Changes to an antibody Fv against a YfcL family protein

The target is the YfcL family protein from Motilimonas: MHDFYHAIEQVIGDILDQGDDDELFASGYLSGHLSVALAKCEEQELEAKQDFISEMSKSLQQAYHAKELAPPDQALVEQMWLRLQSAGEQ
The starting binder is an antibody Fv, numbered sequentially along its heavy (H:) and light (L:) chains: VH: EVQLVESGGGLVQPGGSLRLSCAASGLNLSDDPIRWVRQAPGKGLEWVSLIIDDEHPIYADSVKGRFIISRHNSKNILYLQMNSLRAEDTAVYFCARFIPGTGNNVWGQGTAVTVSA VL: DIQLTQSPSFLSASVGDRVTITCRASQGIDDYLAWYQQKPGRAPKLLIYAADNLASGVPSRFSGSGSGTVFTLTISSLQPEDFATYYCQQIYSYRVTFGQGTKLEIK

Folding the sequences together gives this model.
Amino acid sequence: MHDFYHAIEQVIGDILDQGDDDELFASGYLSGHLSVALAKCEEQELEAKQDFISEMSKSLQQAYHAKELAPPDQALVEQMWLRLQSAGEQ
Amino acid sequence: EVQLVESGGGLVQPGGSLRLSCAASGLNLSDDPIRWVRQAPGKGLEWVSLIIDDEHPIYADSVKGRFIISRHNSKNILYLQMNSLRAEDTAVYFCARFIPGTGNNVWGQGTAVTVSA
Amino acid sequence: DIQLTQSPSFLSASVGDRVTITCRASQGIDDYLAWYQQKPGRAPKLLIYAADNLASGVPSRFSGSGSGTVFTLTISSLQPEDFATYYCQQIYSYRVTFGQGTKLEIK
């Protein structure tokens, strides 16, 4: 879990330095959810990467159902989430 | 009741600086994307800057490199540091929250900035 | 960016008139359009959200319609307090944009 999270944070850091507005938007939106998801996993003493991914999916679905984002912004966030997960697998 | 209150506007010479503040109550600035929007005298509305979390600012091209958006989460205050001010930056500056598909849009009352020699 | 063009830019009308203001988007935005009323020295006030939903506390003489690229705001019978400037706004993208405004003046 923590190695996975750290790899994701590294990519977000690179985006802060050199990302375009869409990447900044999507990674910034995800950064808030990532911090909360990690804290919830630690609070529940969950340590597996899959538990963290499950908590993230729950968090994002709740936001989408609350209509926090219109469809094109949801697509930006989903594409970024897939990119961050791929980086964490490396 | 959700409220946004801007302050820090005033008269400044070209090339000068001002820092605007937006104090929030009834909402958590850390939970919602908050924007600065401005309106020049007799003109329309123009978004200026957006911050999503503490580290991810986005700017309109007209202010990029001159303005810095930030927030202080424990004080629930959003800031806009305006540097290298120009006459065309003269406007009323609002902070605002916009949420798609709901009636939960919130505006502050605005703070006036005049850039004049 | 998504451009919004309002028509007319200026409108002169009398108390009791029915008026319609149009907002056209440069691309489809589904129903992610809001209408605002603004009086001099005041912040914009939300009238309509999601194209056709009346905001809380807004009189029923205001209504919105449209989807996709063409939207209308209608005031069925103008009151003295309705003379103001009206703006449309899209929130289909995080890069929100506004129409140029329609100033509604007393005839």
The structures and binding effects described here were computed, not measured, and experiments might show something different.

1. The first mutant combined H:I52F and H:H56N, both in CDR-H2, with L:Y94N in CDR-L3. H:I52 lay against the target's F25 and G28. H:H56 touched L16, L24, S27 and G28 and hydrogen-bonded to S27. L:Y94 packed against D21, D22, F25, D73 and L76; its side chain hydrogen-bonded to D22 and to the backbone of D21 and D22, and its own backbone bonded to D73. Mutant H:I52F/H:H56N/L:Y94N; the target binding was predicted to be greatly diminished. The model gave no dependable placement, so the new contacts cannot be read. Asparagine has no aromatic ring to replace tyrosine's broad packing, which may have contributed. The starting design remained the working design.

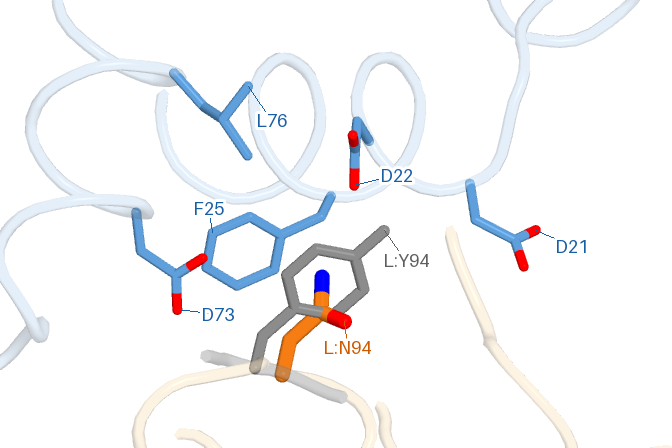
Close-up of L:Y94N, with the old side chain in gray, the new one in orange and the target's D21, D22, F25, D73 and L76 in blue. Throughout, dashed lines are the polar contacts of just the one model drawn; some don't hold up in repeat predictions, and the text doesn't count them.

2. The next mutant paired H:P100Y in CDR-H3 with L:Y92V in CDR-L3. H:P100 rested on the target's E68, and L:Y92 on P72. The H:P100Y/L:Y92V variant of the binder was predicted to engage the target far less strongly than the working design did. H:Y100 now met K67 instead of E68, while L:V92 kept P72 and added A70. Elsewhere, H:H56 lost its hydrogen bond to S27. That lost polar contact may have contributed, but the contacts do not account for so large a drop. Neither change was kept.

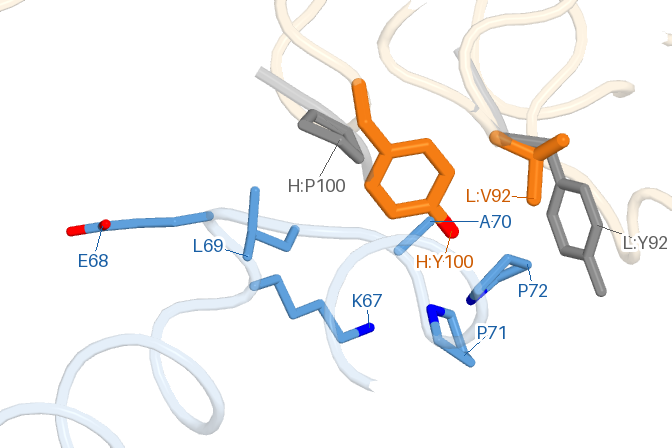
Close-up of L:Y92V and H:P100Y, with the target's K67, E68, L69, A70, P71 and P72.

3. Two CDR-H2 changes came next, H:D53N and H:H56F. H:D53 only grazed the target's G28 and S31, whereas H:H56 packed against L16, L24, S27 and G28 and hydrogen-bonded to S27. With H:D53N and H:H56F in place, the binder's engagement with the target was predicted to be enhanced. H:N53 gained a hydrogen bond to S31. H:F56 gave up the bond to S27 but extended its packing to I12 and S31, while H:E55 lost its packing on L16. A nonpolar ring probably suits the greasy surface of I12, L16 and L24 better than histidine does, though the two changes were not separated. Both were carried forward into a new working design.

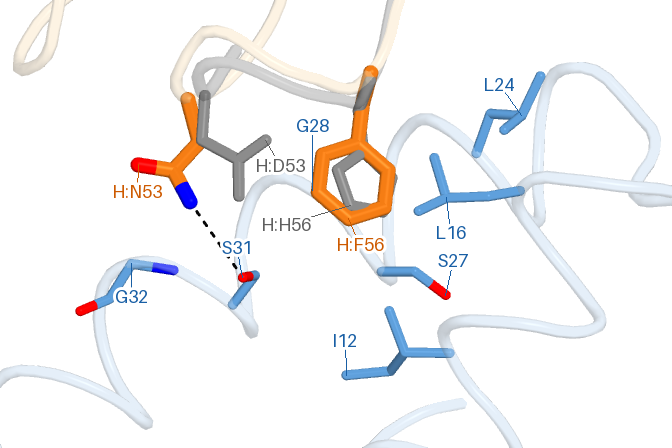
Close-up of H:H56F and H:D53N, with the target's I12, L16, L24, S27, G28, S31 and G32.

4. The next mutant made two CDR-H2 side chains smaller, with H:I52V and H:E55G. H:I52 packed against the target's F25 and G28; H:E55 made only slight contact with L16. The H:I52V/H:E55G variant showed essentially unchanged predicted binding. H:V52 kept F25 and G28 and added Y29, and H:G55 still grazed L16. H:N53 exchanged its hydrogen bond to S31 for packing on G28. Valine is nonpolar like isoleucine, which may be why the swap was tolerated. The working design stayed as it was.

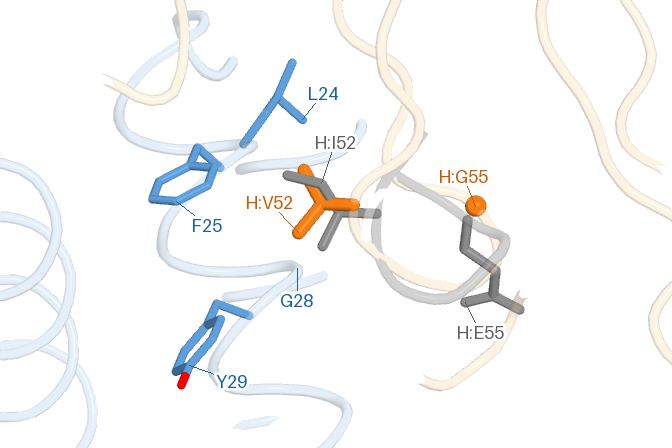
Close-up of H:I52V and H:E55G, with the target's L24, F25, G28 and Y29.

5. Three changes followed: H:F56L and H:I58T in CDR-H2, and L:Y94N in CDR-L3. H:F56 covered the target's I12, L16, L24, S27, G28 and S31. H:I58 sat against D21, L24 and F25, and L:Y94 held its packing and hydrogen bonds around D21, D22 and D73. The H:F56L/H:I58T/L:Y94N variant, set against the working design, was predicted to be a much weaker binder of the target. Its placement was too uncertain to show what replaced those contacts. Two aromatic rings were lost at once, a plausible part of the cause, but no single change can be blamed. None was retained.

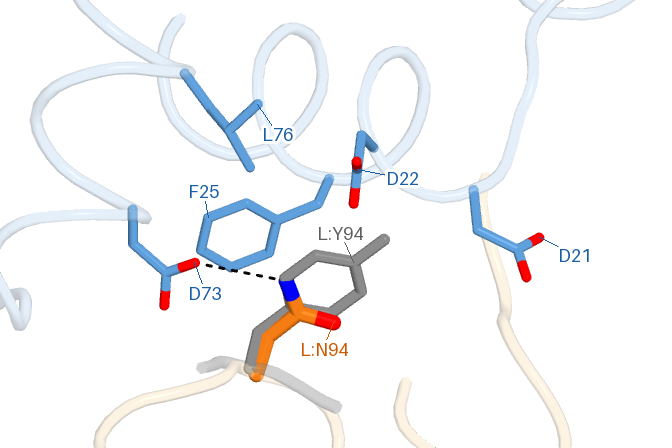
Close-up of L:Y94N, with the target's D21, D22, F25, D73 and L76.

6. Next came H:N53F with H:F56Y, both in CDR-H2. H:N53 hydrogen-bonded to the target's S31, and H:F56 packed across I12, L16, L24, S27, G28 and S31. Mutant H:N53F/H:F56Y; the target binding was predicted to be diminished. H:F53 moved onto Y29 and G32. H:Y56 made its own hydrogen bond to S31 but no longer packed on L24 or S27. Tyrosine's added hydroxyl may fit this largely nonpolar patch less well, although H:N53F could equally have been responsible. The working design was unchanged.

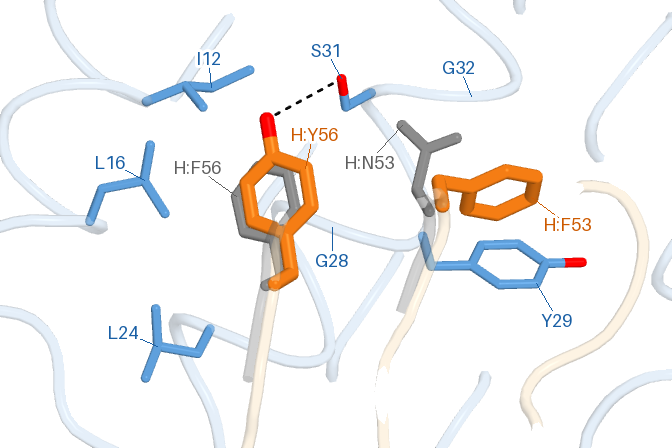
Close-up of H:F56Y and H:N53F, with the target's I12, L16, L24, G28, Y29, S31 and G32.

7. This mutant carried H:F56P and H:I58R in CDR-H2 and L:Y92L in CDR-L3. H:F56 covered the I12, L16 and L24 patch, H:I58 touched the target's D21, L24 and F25, and L:Y92 packed against A70, P71 and P72. The H:F56P/H:I58R/L:Y92L variant of the binder was predicted to engage the target far less strongly than the working design did. No reliable arrangement emerged from which to read new contacts. Arginine could in principle attract D21, but its charge is probably a poor match for L24 and F25. All three changes were dropped.

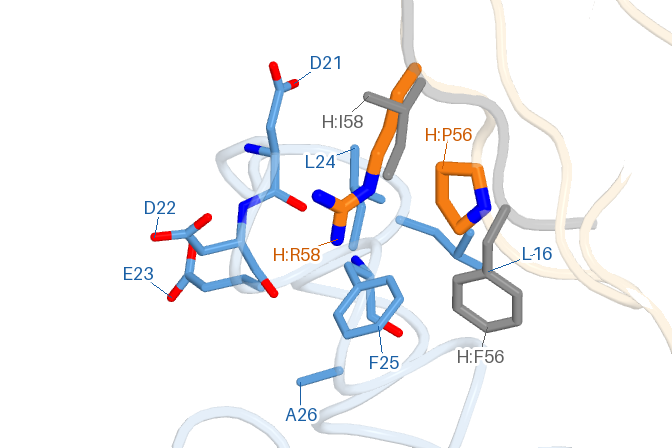
Close-up of H:F56P and H:I58R, with the variant laid onto the earlier design's pose and the target's L16, D21, D22, E23, L24, F25 and A26 shown.

8. H:I58M in CDR-H2 was then combined with L:Y32K in CDR-L1. H:I58 touched the target's D21, L24 and F25, and L:Y32 rested on A70 and P71. With H:I58M and L:Y32K, the binder's engagement with the target was predicted to be severely impaired. H:M58 kept only F25 and L:K32 only A70, while the H:N53 side chain moved its hydrogen bond from S31 to the backbone of G28. The likely reason is packing lost at both sites, but their shares cannot be separated. The working design stood.

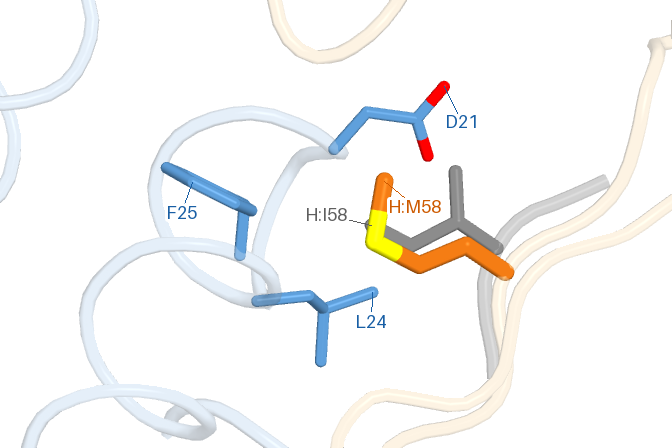
Close-up of H:I58M, with the target's D21, L24 and F25.

9. The next pair was H:N53S in CDR-H2 and L:Y92L in CDR-L3. H:N53 hydrogen-bonded to the target's S31, and L:Y92 packed against A70, P71 and P72. The H:N53S/L:Y92L variant showed poorer predicted binding. The H:S53 side chain bonded to the backbone of G28 instead, and L:L92 held on to P72 alone. Leucine lacks the aromatic ring that had spanned the alanine and both prolines, which may explain part of the loss. Neither change was carried forward.

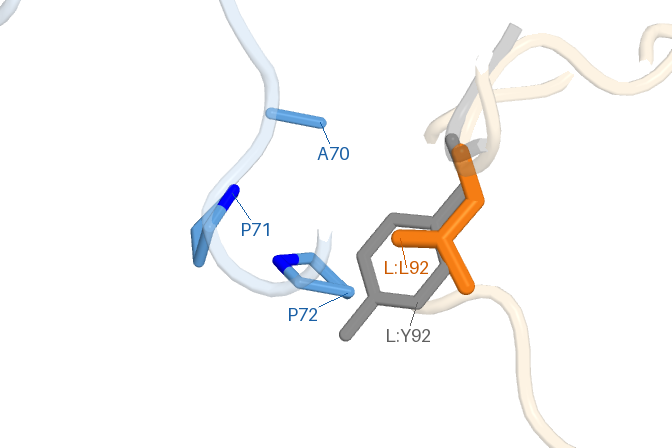
Close-up of L:Y92L, with the target's A70, P71 and P72.

10. H:F56Y returned, this time with L:Y94K in CDR-L3. H:F56 packed across the target's I12, L16, L24, S27, G28 and S31; L:Y94 combined packing on D21, D22, F25, D73 and L76 with its hydrogen bonds. The H:F56Y/L:Y94K variant, set against the working design, was predicted to be a far weaker binder of the target. L:K94 formed a salt bridge with D22 and kept the backbone bond to D73, but packed only on D22 and F25. H:Y56 again lost L24 and S27, and H:I58 also lost L24. H:L50 gained F25, and H:P100 gained L69. The new charge pair apparently did not make up for the lost packing. The working design remained.

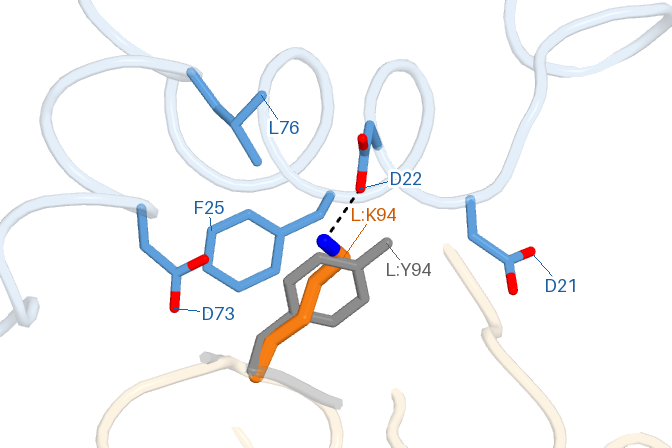
Close-up of L:Y94K, with the target's D21, D22, F25, D73 and L76.

11. This mutant joined H:P100F in CDR-H3 to L:Y92I in CDR-L3. H:P100 lightly touched the target's K67, E68 and A70, while L:Y92 packed against A70, P71 and P72. Mutant H:P100F/L:Y92I; the target binding was predicted to be diminished. H:F100 found no lasting contact, and L:I92 kept only P72. The H:N53 side chain again bonded to the backbone of G28 rather than to S31. Losing the tyrosine ring is a likely contributor, but H:P100F may have mattered too. Both changes were set aside.

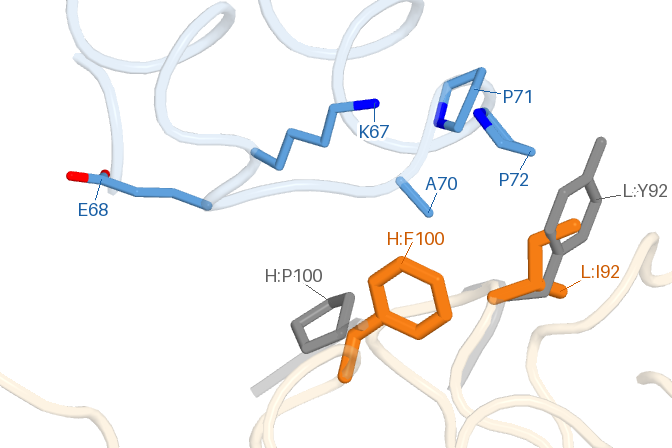
Close-up of L:Y92I and H:P100F, with the target's K67, E68, A70, P71 and P72.

12. Three changes came together: H:F98Q in CDR-H3, L:Y32W in CDR-L1 and L:A55Q in CDR-L2. L:Y32 packed against the target's A70 and P71; H:F98 and L:A55 had no lasting contact with it. The H:F98Q/L:Y32W/L:A55Q variant of the binder was predicted to engage the target more strongly than the working design did. L:W32 spread over K67, E68, L69 and A70, though it left P71, and nearby L:D31 formed a salt bridge with K67. H:Q98 and L:Q55 still made no steady contact. Tryptophan's larger aromatic surface is a reasonable explanation, but the three changes were not tested apart. All were kept, giving a new working design.

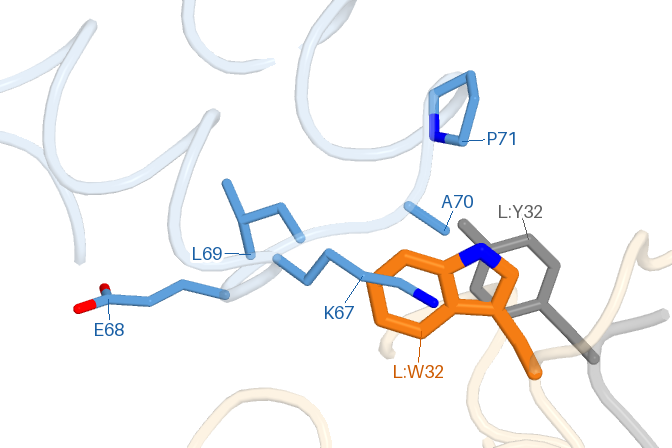
Close-up of L:Y32W, with the target's K67, E68, L69, A70 and P71.

13. H:I52V was tried again, now with L:Y94F in CDR-L3. H:I52 packed against the target's F25 and G28. L:Y94 packed on D21, D22, F25, D73 and L76, with side-chain hydrogen bonds to D22 and its backbone and a backbone bond to D73. With H:I52V and L:Y94F, the binder's engagement with the target was predicted to be preserved. H:V52 kept only G28. L:F94 kept all five packing partners and the backbone bond to D73, but lost the side-chain bonds, and L:R95 lost its salt bridge with D21. The retained ring may have been enough to hold this site. The working design did not change.

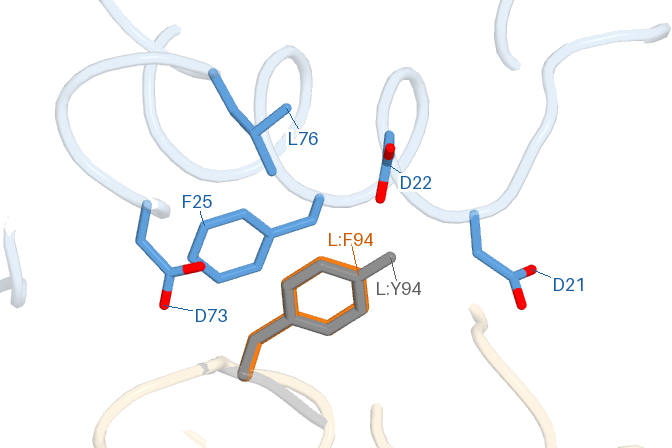
Close-up of L:Y94F, with the target's D21, D22, F25, D73 and L76.

14. Next were H:P33D in CDR-H1, H:E55V in CDR-H2 and L:S93H in CDR-L3. H:P33 made no steady contact, H:E55 packed against the target's L16, and L:S93 only grazed D73. The H:P33D/H:E55V/L:S93H variant showed essentially unchanged predicted binding. H:D33 remained without a lasting contact, H:V55 touched L16 more lightly, and L:H93 lightly reached D22, D73 and L76. These sites lie at the margins of the contact, which probably explains the small effect. The working design was left alone.

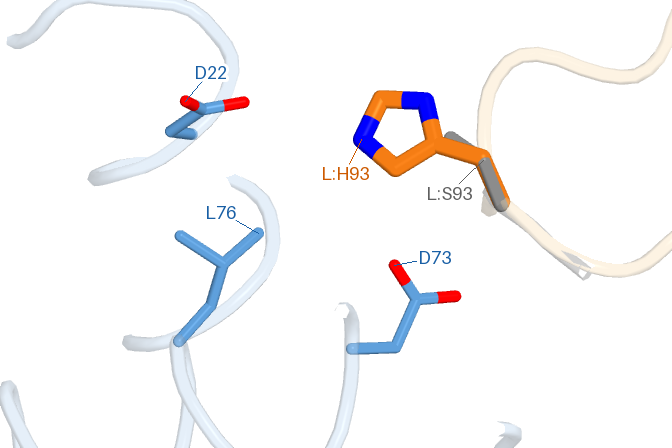
Close-up of L:S93H, with the target's D22, D73 and L76.

15. This mutant combined H:I52A and H:I58V in CDR-H2 with L:Y92N in CDR-L3. H:I52 packed against the target's F25 and G28, H:I58 against D21, L24 and F25, and L:Y92 against A70, P71 and P72. The H:I52A/H:I58V/L:Y92N variant, set against the working design, was predicted to be a much weaker binder of the target. H:A52 kept only G28, H:V58 lost L24, and L:N92 kept only P72. L:D31 also lost its salt bridge with K67, despite new packing by H:L50 on F25, H:N53 on G28 and H:I99 on E68. Smaller side chains at three contact sites probably left less nonpolar surface buried. None of the changes was adopted.

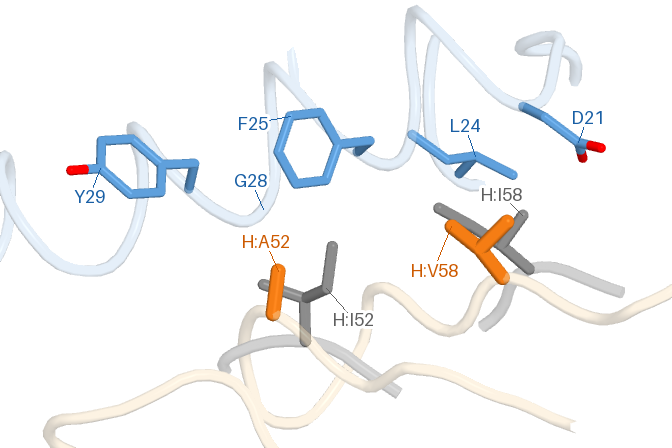
Close-up of H:I58V and H:I52A, with the target's L24, F25, G28, Y29 and D21.

The best design overall was the twelfth mutant, predicted to bind better than the start, from which it differs by H:D53N, H:H56F, H:F98Q, L:Y32W and L:A55Q: VH: EVQLVESGGGLVQPGGSLRLSCAASGLNLSDDPIRWVRQAPGKGLEWVSLIINDEFPIYADSVKGRFIISRHNSKNILYLQMNSLRAEDTAVYFCARQIPGTGNNVWGQGTAVTVSA VL: DIQLTQSPSFLSASVGDRVTITCRASQGIDDWLAWYQQKPGRAPKLLIYAADNLQSGVPSRFSGSGSGTVFTLTISSLQPEDFATYYCQQIYSYRVTFGQGTKLEIK

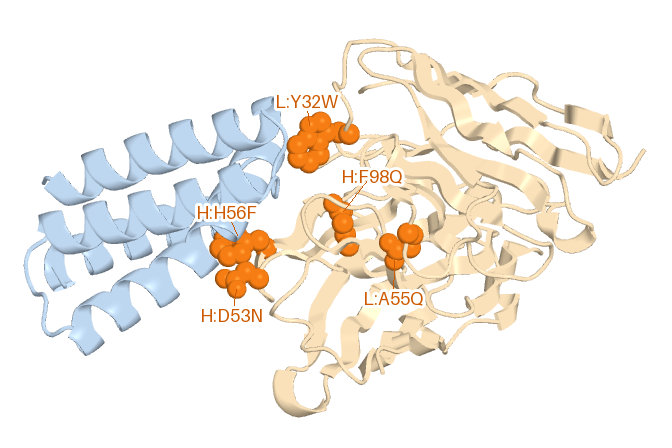
The whole final complex, with the target in pale blue, the binder in pale orange and the side chains that differ from the start as orange spheres.

For this target, the predictions favor a nonpolar heavy-chain center flanked by light-chain aromatics. At H:56, phenylalanine suits the I12, L16 and L24 patch; mutants with tyrosine, leucine or proline there all fared worse, though always alongside other changes. Isoleucine is the safest choice at H:58, facing D21, L24 and F25, since every mutant that replaced it lost heavily, again in company. H:52 accepts valine, while phenylalanine and alanine appeared only in poor combinations. At H:53, asparagine is favored, with less certainty.

On the light chain, L:94 wants an aromatic ring: phenylalanine held level, whereas asparagine and lysine appeared only in much weaker mutants. Tyrosine is best kept at L:92, against A70, P71 and P72, because valine, leucine, isoleucine and asparagine all came with losses. Tryptophan is favored at L:32, near K67 to A70, and lysine is best avoided. Proline is the cautious choice at H:100, although its replacements were tried only with changes at L:92. H:55 and L:93 look more permissive. Acidic D21 is met by H:K64 and L:R95, but the L:R95 salt bridge was lost once without a predicted penalty, so charge pairing there looks helpful at most, and no substitute for packing.